Client: Which surface of my target, acireductone dioxygenase from Pseudomonadaceae, does this 78-residue minibinder cover?

Target sequence: MPLLAIYPRDRLMFPDKVLTHAEDIQRHLADFGVGLHCLPAPRLSESAAPEGFLDLLVDEPAVATLRYAEIFHHAAPPAYAEQSDADAQPVHQHPESTARWLLKGTGSFCLFAADGLYYLECRPGDLLLLPAGMPHAFLPRVGQPGCVLRLAAKADDLTSLASPDCSLQGFQPLD

Starting binder: GQIFDLEIDGVKLTIRVDRKVNDKGDYFDVYVESDDPNVEVTVIAFEHNGRLKLLIGLVDKDTGKPVPRRLKAPLLNN

The predicted pose of the binder on its target:
């Protein structure tokens, strides 16, 4: 099951709310244009070409126009107890809509909405739709390697633009 | 409700968690007592993947800053 923790904008070390029901999570994310689709975990090898994963999404209208894909692989990250805020992944955005499909491993997206930080834990099969200009970062689960399919209409849409007004300083993710 | 007696960084806590139901499903009411008057305690209770979890935040009232450790989910027995 996905999980959403909501942190107030001025206090990122402890959330105000934790949601664990998919319909509630989807409604909250929709308020700022983010979509979540909980699909079955894909059963392709992690060495498969991105096109093979796109073929599994042929019946998903939410990503019908996102025909460019690439696979992002990540190592198992270390425990957060020994990290400083300077080690946090930079917050970024994209000029056009993109999507993320978790293929293997658990990972979380930090989404910066007007009212606060939305920390969304995703599992294999979860498809996340990010609107143009959505400031975000990806935090993989401690101790788990994994991979994410990144989707866009064209490769240039996956170029990261800085989000200098958004910071993870002081942020304490859930375990 | 379940009652949890915990000690975190020298602060003794008693936490009572009551499962309630509304028209959207289960939710939890949480009641907290602490043995340290200088520490504010915030608890969020939720159920995820069939397990009750507690997030416990400690804040030093004099400084307004957190007591220095990220908290883990507590033991689920009384």

Consultant: Mainly a hydrophobic patch near the target's N-terminus, comprising L3, M13, F14, P15 and V18, joined by L174 near the C-terminus and bordered by charged residues. Structures and outcomes here are all computed, with each effect judged from a predicted interface and nothing measured in a lab.

Client: Take G57R and P66E. Binder G57 grazes target F14, and P66 rests on target M13.

Consultant: This candidate is predicted to bind better and becomes the reference, the best design so far. R57 lies against target R11 and F14, while E66 only brushes R11 and M13. Arginine's long chain probably covers surface that glycine leaves bare, despite the like charge of R11, but neither mutation is tested alone.

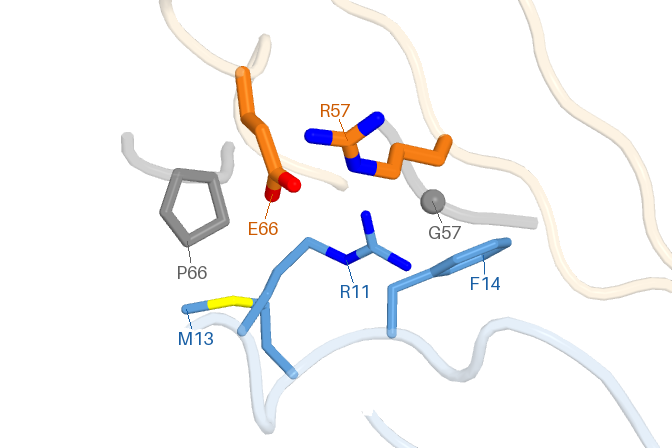
G57R and P66E beside target R11, M13 and F14, with old side chains gray, new ones orange and target residues blue. Dashes in these pictures mark polar contacts in a single prediction; only those that persist from model to model count as bonds in the text.

Client: What about L55I, R57G and E66D? L55 sits on target F14, P15 and L174, R57 on R11 and F14, and E66 skims R11 and M13.

Consultant: They are predicted to be very harmful, so the reference stays. The binder adopts a different pose. I55 keeps leucine's partners and D66 forms a salt bridge with target R11, but G57 hardly reaches F14. Losing the arginine's packing may contribute.

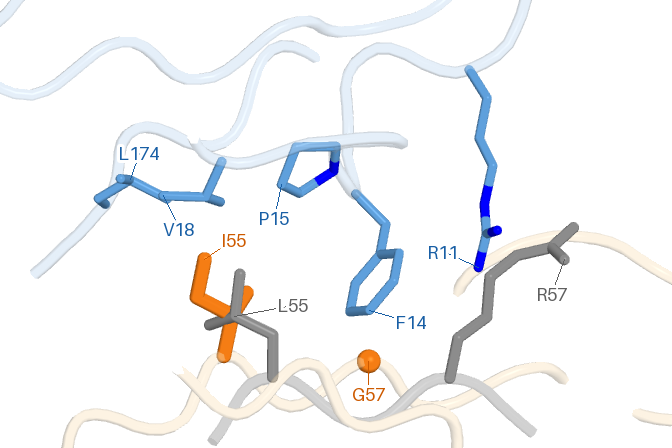
L55I and R57G with target R11, F14, P15 and L174.

Client: And H48R, R57Q and R69K? H48 touches target L3 and hydrogen-bonds to E121, R57 covers R11 and F14, and R69 has no stable partner.

Consultant: The candidate is predicted to bind worse and is dropped. The pose shifts, and R48 makes salt bridges with target E121 and D175 but approaches the positive R141. Q57 keeps F14 and loses R11, while K69 stays free. Either repulsion or reduced packing could outweigh the new bridges.

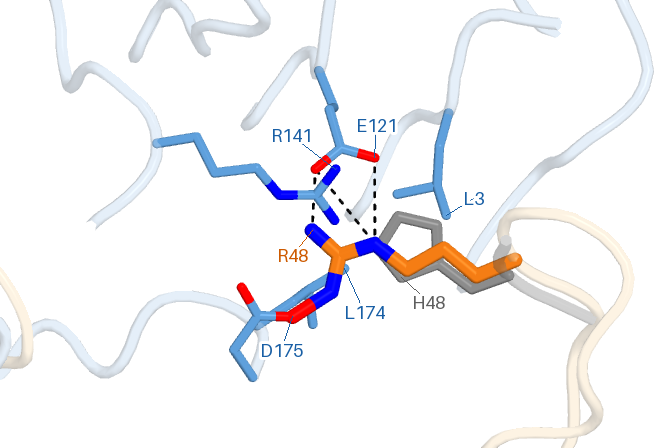
H48R among target L3, E121, R141 and D175.

Client: Consider E33K, E47R and P68F. Only E47 reaches the target, lightly, at T20.

Consultant: Together they are predicted to be helpful, giving a new reference. F68 settles on target M13 and F14, K33 touches nothing steadily, and R47 grazes L3 and T20. Binder H48 gains packing against E121 and L174, and binder N49 bonds to target R141. An aromatic ring covering hydrophobic surface is a plausible, though unisolated, cause.

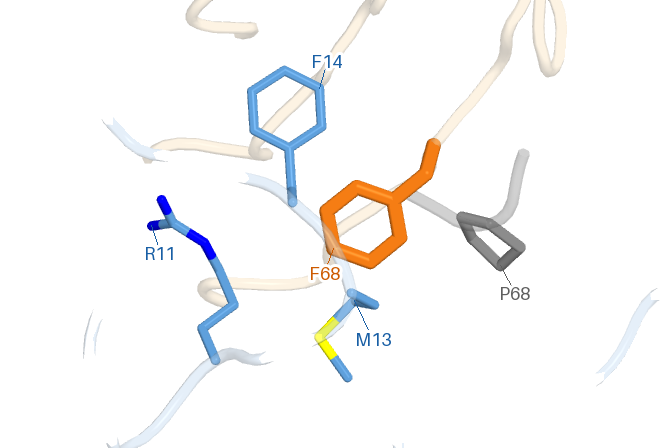
P68F near target R11, M13 and F14, with the old binder laid onto the new pose.

Client: How about D26T and R70F? The backbone of D26 bonds to target H21, and R70 bonds to the backbone of target P173 and L174.

Consultant: Binding is predicted to be worse, and neither is kept. T26 preserves the backbone bond, but F70 merely brushes target D175, and binder F46 and H48 lose L174. Phenylalanine's side chain cannot donate hydrogen bonds, which probably loosens the hold on the target's tail.

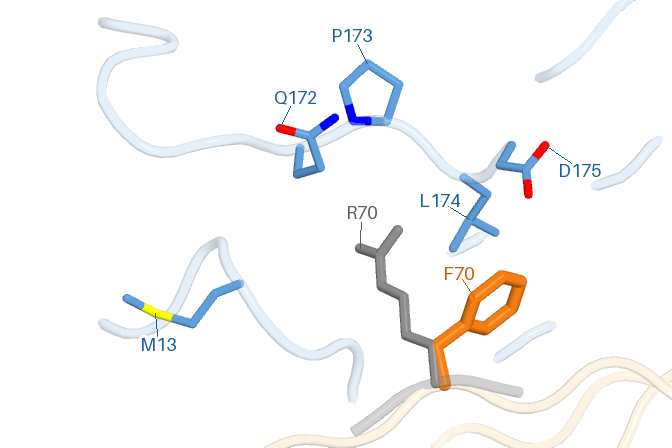
R70F beside target P173, L174 and D175.

Client: Suppose we make F68D and R70Y. F68 covers target M13 and F14, and R70 holds that same tail backbone.

Consultant: The pair is predicted to be harmful, so we keep the reference. D68 forms a salt bridge with target R11 and still meets F14, but leaves M13. Y70 leans on L174 without arginine's bonds, and binder I44 loses F14, P15 and V18. Charge pairing seems a poor exchange for those contacts.

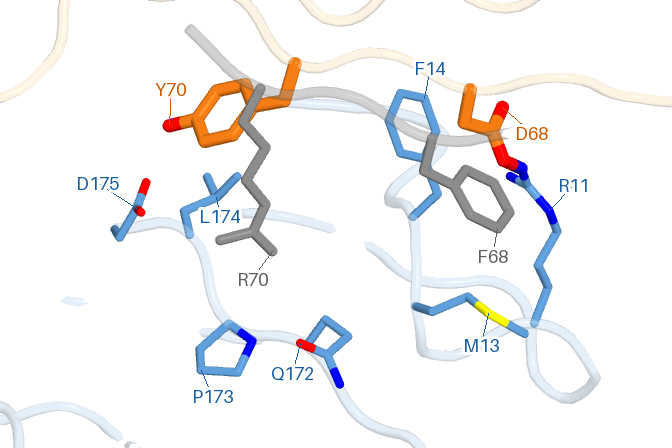
F68D and R70Y with target R11, M13, F14, P173 and L174.

Client: What do G25Q and L55I do? G25 is just within reach of target H21, and L55 lies on F14 and P15.

Consultant: This candidate is predicted to bind worse and is set aside. Q25 packs against target H21 and bonds to D24, while I55 retains both partners. The bond from binder N49 to target R141 disappears. Isoleucine's branching may fit less well, but the contacts offer no clear explanation.

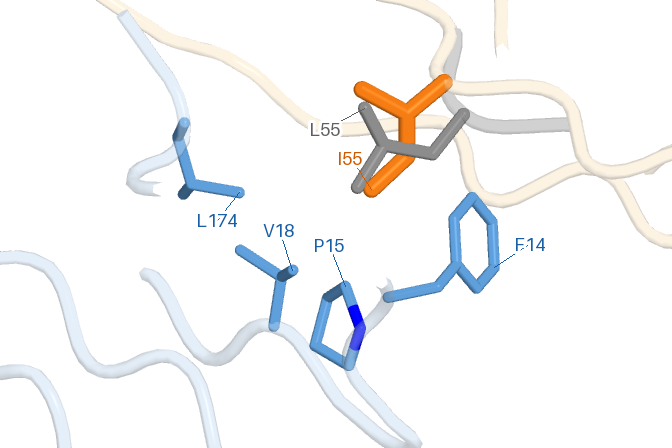
L55I against target F14, P15, V18 and L174.

Client: Now V21R, D35S and R51K, at binder positions with no lasting target contact?

Consultant: They are predicted to be harmless, with no gain, so the reference stands. The new side chains also stay off the target. Elsewhere, binder K24 gains a salt bridge with target D24 and contacts with L174 and R141 are lost, to little net effect.

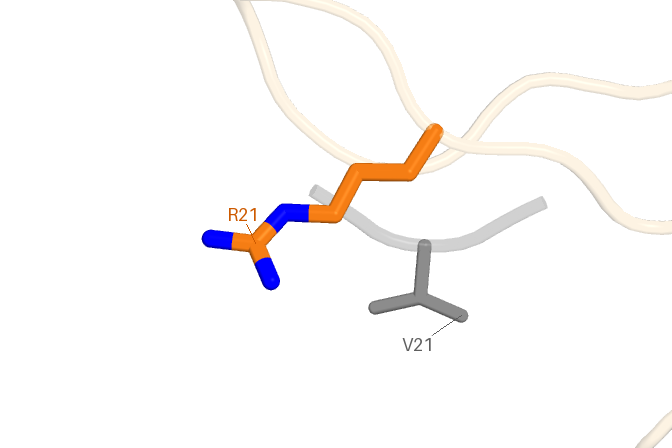
V21R, with the old binder laid onto the new pose and no target residue close enough to draw.

Client: And V21R and D35S with D5T? Binder D5 has no steady contact either.

Consultant: That candidate is predicted to bind about as well, and is not adopted. The K24 bridge appears again, but none of the mutated residues engages the target, which probably explains the tolerance.

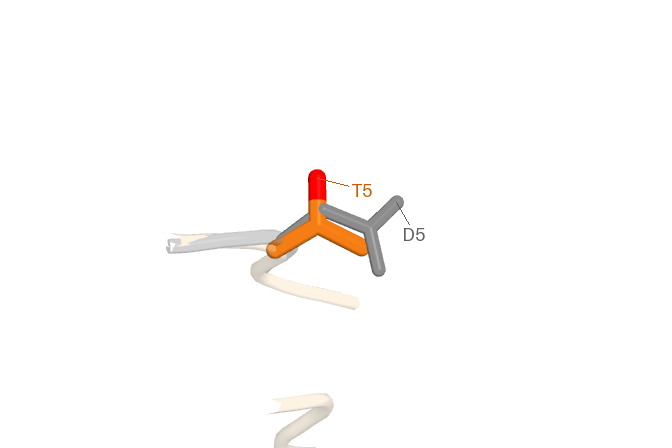
D5T, with no target residue near enough to show.

Client: What of G25F and H48Y? G25 skims target H21, while H48 contacts L3, E121 and L174 and bonds to E121.

Consultant: These are predicted to be neutral, leaving the reference in place. F25 still only grazes target H21. Y48 keeps histidine's contacts and adds D175, suggesting that another polar ring can do the same job.

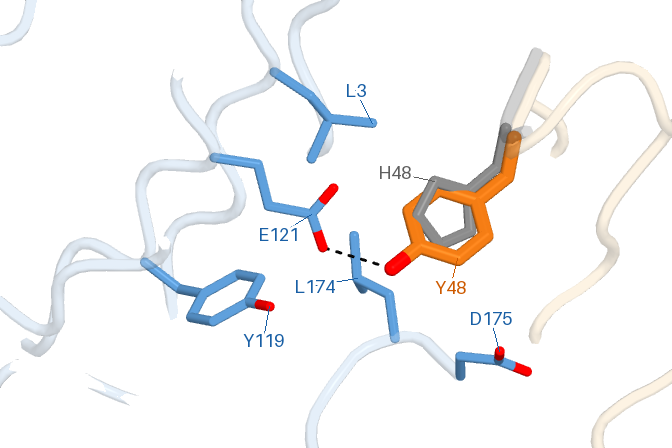
H48Y among target L3, E121, L174 and D175.

Client: Take K12L, K53A and F68Y. K12 has no regular partner, K53 bonds to the backbone of target L174, and F68 rests on M13 and F14.

Consultant: The set is predicted to be helpful and becomes the reference. Y68 keeps the same packing, while L12 and A53 make no steady contact. Binder T42 regains target F14, H48 reaches D175, and K24 bridges to D24. The lysine's bond looks dispensable, but the gain cannot be assigned to one mutation.

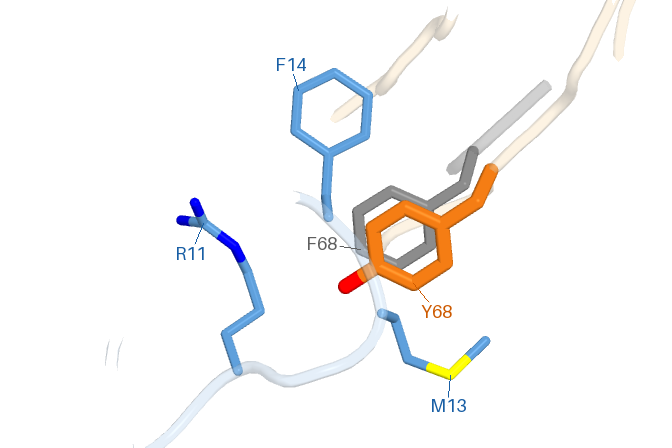
F68Y beside target R11, M13 and F14.

Client: How do R47H, H48Y and I56L fare? R47 grazes target L3 and T20, and I56 grazes F14. H48 meets L3, E121, L174 and D175, bonding to E121.

Consultant: They are predicted to be harmful and are not kept. Y48 adds a bond to target R141 but loses L174, H47 and L56 remain marginal, and binder K24 lets go of target H21 and D24. Since an earlier candidate tolerates H48Y, the other mutations or the combination may be responsible.

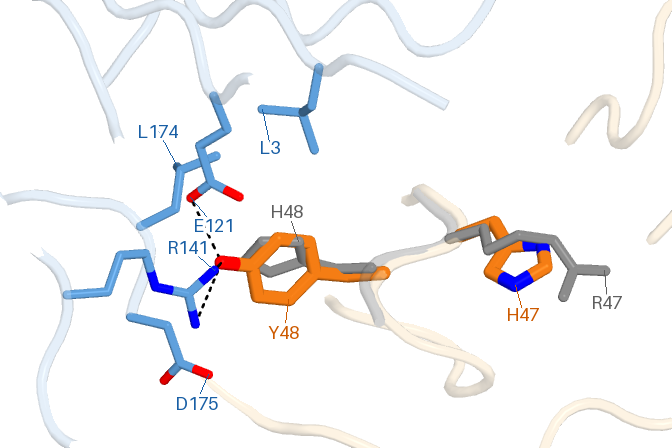
R47H and H48Y near target L3, E121, R141, L174 and D175.

Client: What about D26N, I44V and L55F? D26 has its backbone bond to target H21, I44 covers F14, P15 and V18, and L55 covers F14, P15 and L174.

Consultant: This one is predicted to bind worse, so the reference holds. N26 and F55 keep their partners, but the shorter V44 loses target P15. A gap there, or crowding by phenylalanine, could spoil the fit.

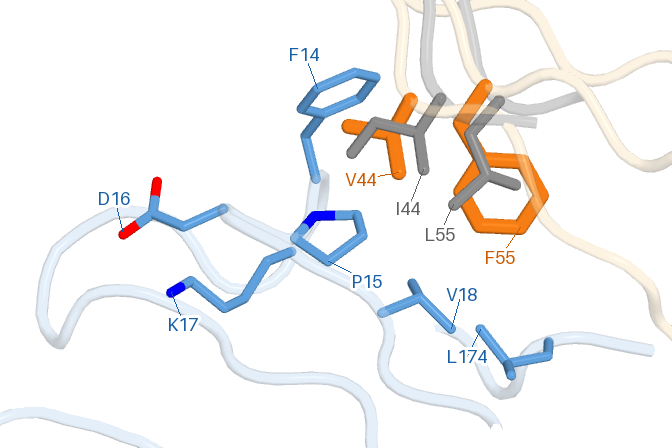
I44V and L55F over target F14, P15, V18 and L174.

Client: Consider I44L, N49L and Y68M. I44 spans target F14, P15 and V18, N49 brushes R141 and D175, and Y68 lies on M13 and F14.

Consultant: The mutations are predicted to be harmful and are left out. L49 and M68 keep their predecessors' partners, but L44 misses target V18, and binder K24 loses target H21 and D24. Shape may matter at 44 as well as hydrophobicity.

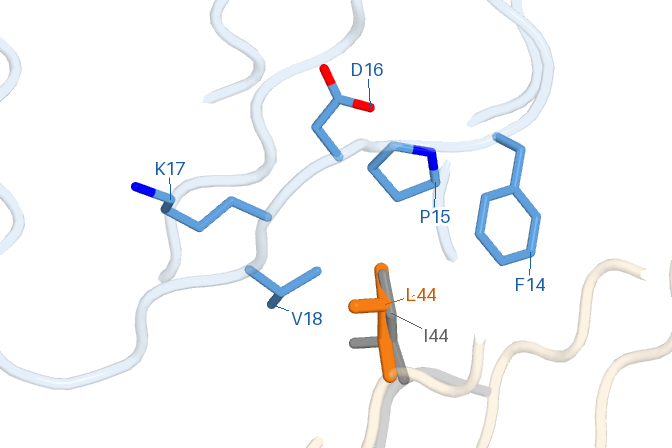
I44L near target F14, P15 and V18.

Client: And D26Y with I44N? D26 bonds to target H21 through its backbone, and I44 sits on F14, P15 and V18.

Consultant: The candidate is predicted to bind worse, and the reference is unchanged. Y26 keeps the backbone bond. N44 bonds to the backbone of target D16 but gives up isoleucine's packing, and new contacts with R11 and M13 elsewhere do not compensate. A polar amide probably suits this hydrophobic spot poorly.

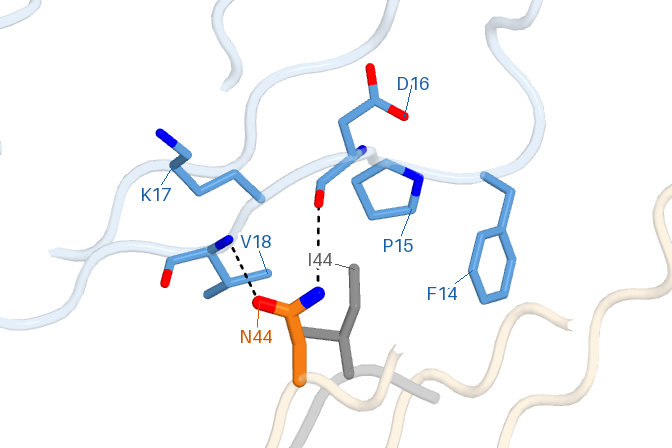
I44N beside target F14, P15, D16 and V18.

Client: Which design is best overall?

Consultant: The one carrying K12L, E33K, E47R, K53A, G57R, P66E and P68Y. It is predicted to bind far better than the start, with a confidently modelled interface.

Final binder: GQIFDLEIDGVLLTIRVDRKVNDKGDYFDVYVKSDDPNVEVTVIAFRHNGRLALLIRLVDKDTGKEVYRRLKAPLLNN

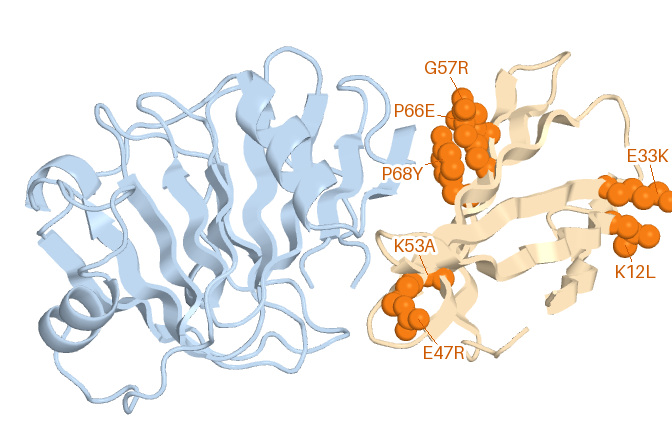
The final complex, target pale blue and binder pale orange, with side chains that differ from the start as orange spheres.

Client: So what does this target want from a binder?

Consultant: The predictions favor close hydrophobic cover of target M13, F14, P15 and V18, with isoleucine at binder position 44, leucine at 55 and an aromatic ring at 68, supported by T42. Binder F46 extends that cover to L3 and L174. At the edges, they favor arginine at 57 lying across target R11 and F14, a polar ring at 48 bonding to E121, and arginine at 70 holding the tail's backbone. Binder K24 and D26 bond to target H21 through the backbone.

They disfavor reshaping 44 or 55, shortening 57, placing an aromatic at 70, and trading packing for salt bridges. These mutations all come in groups, so each preference remains an inference.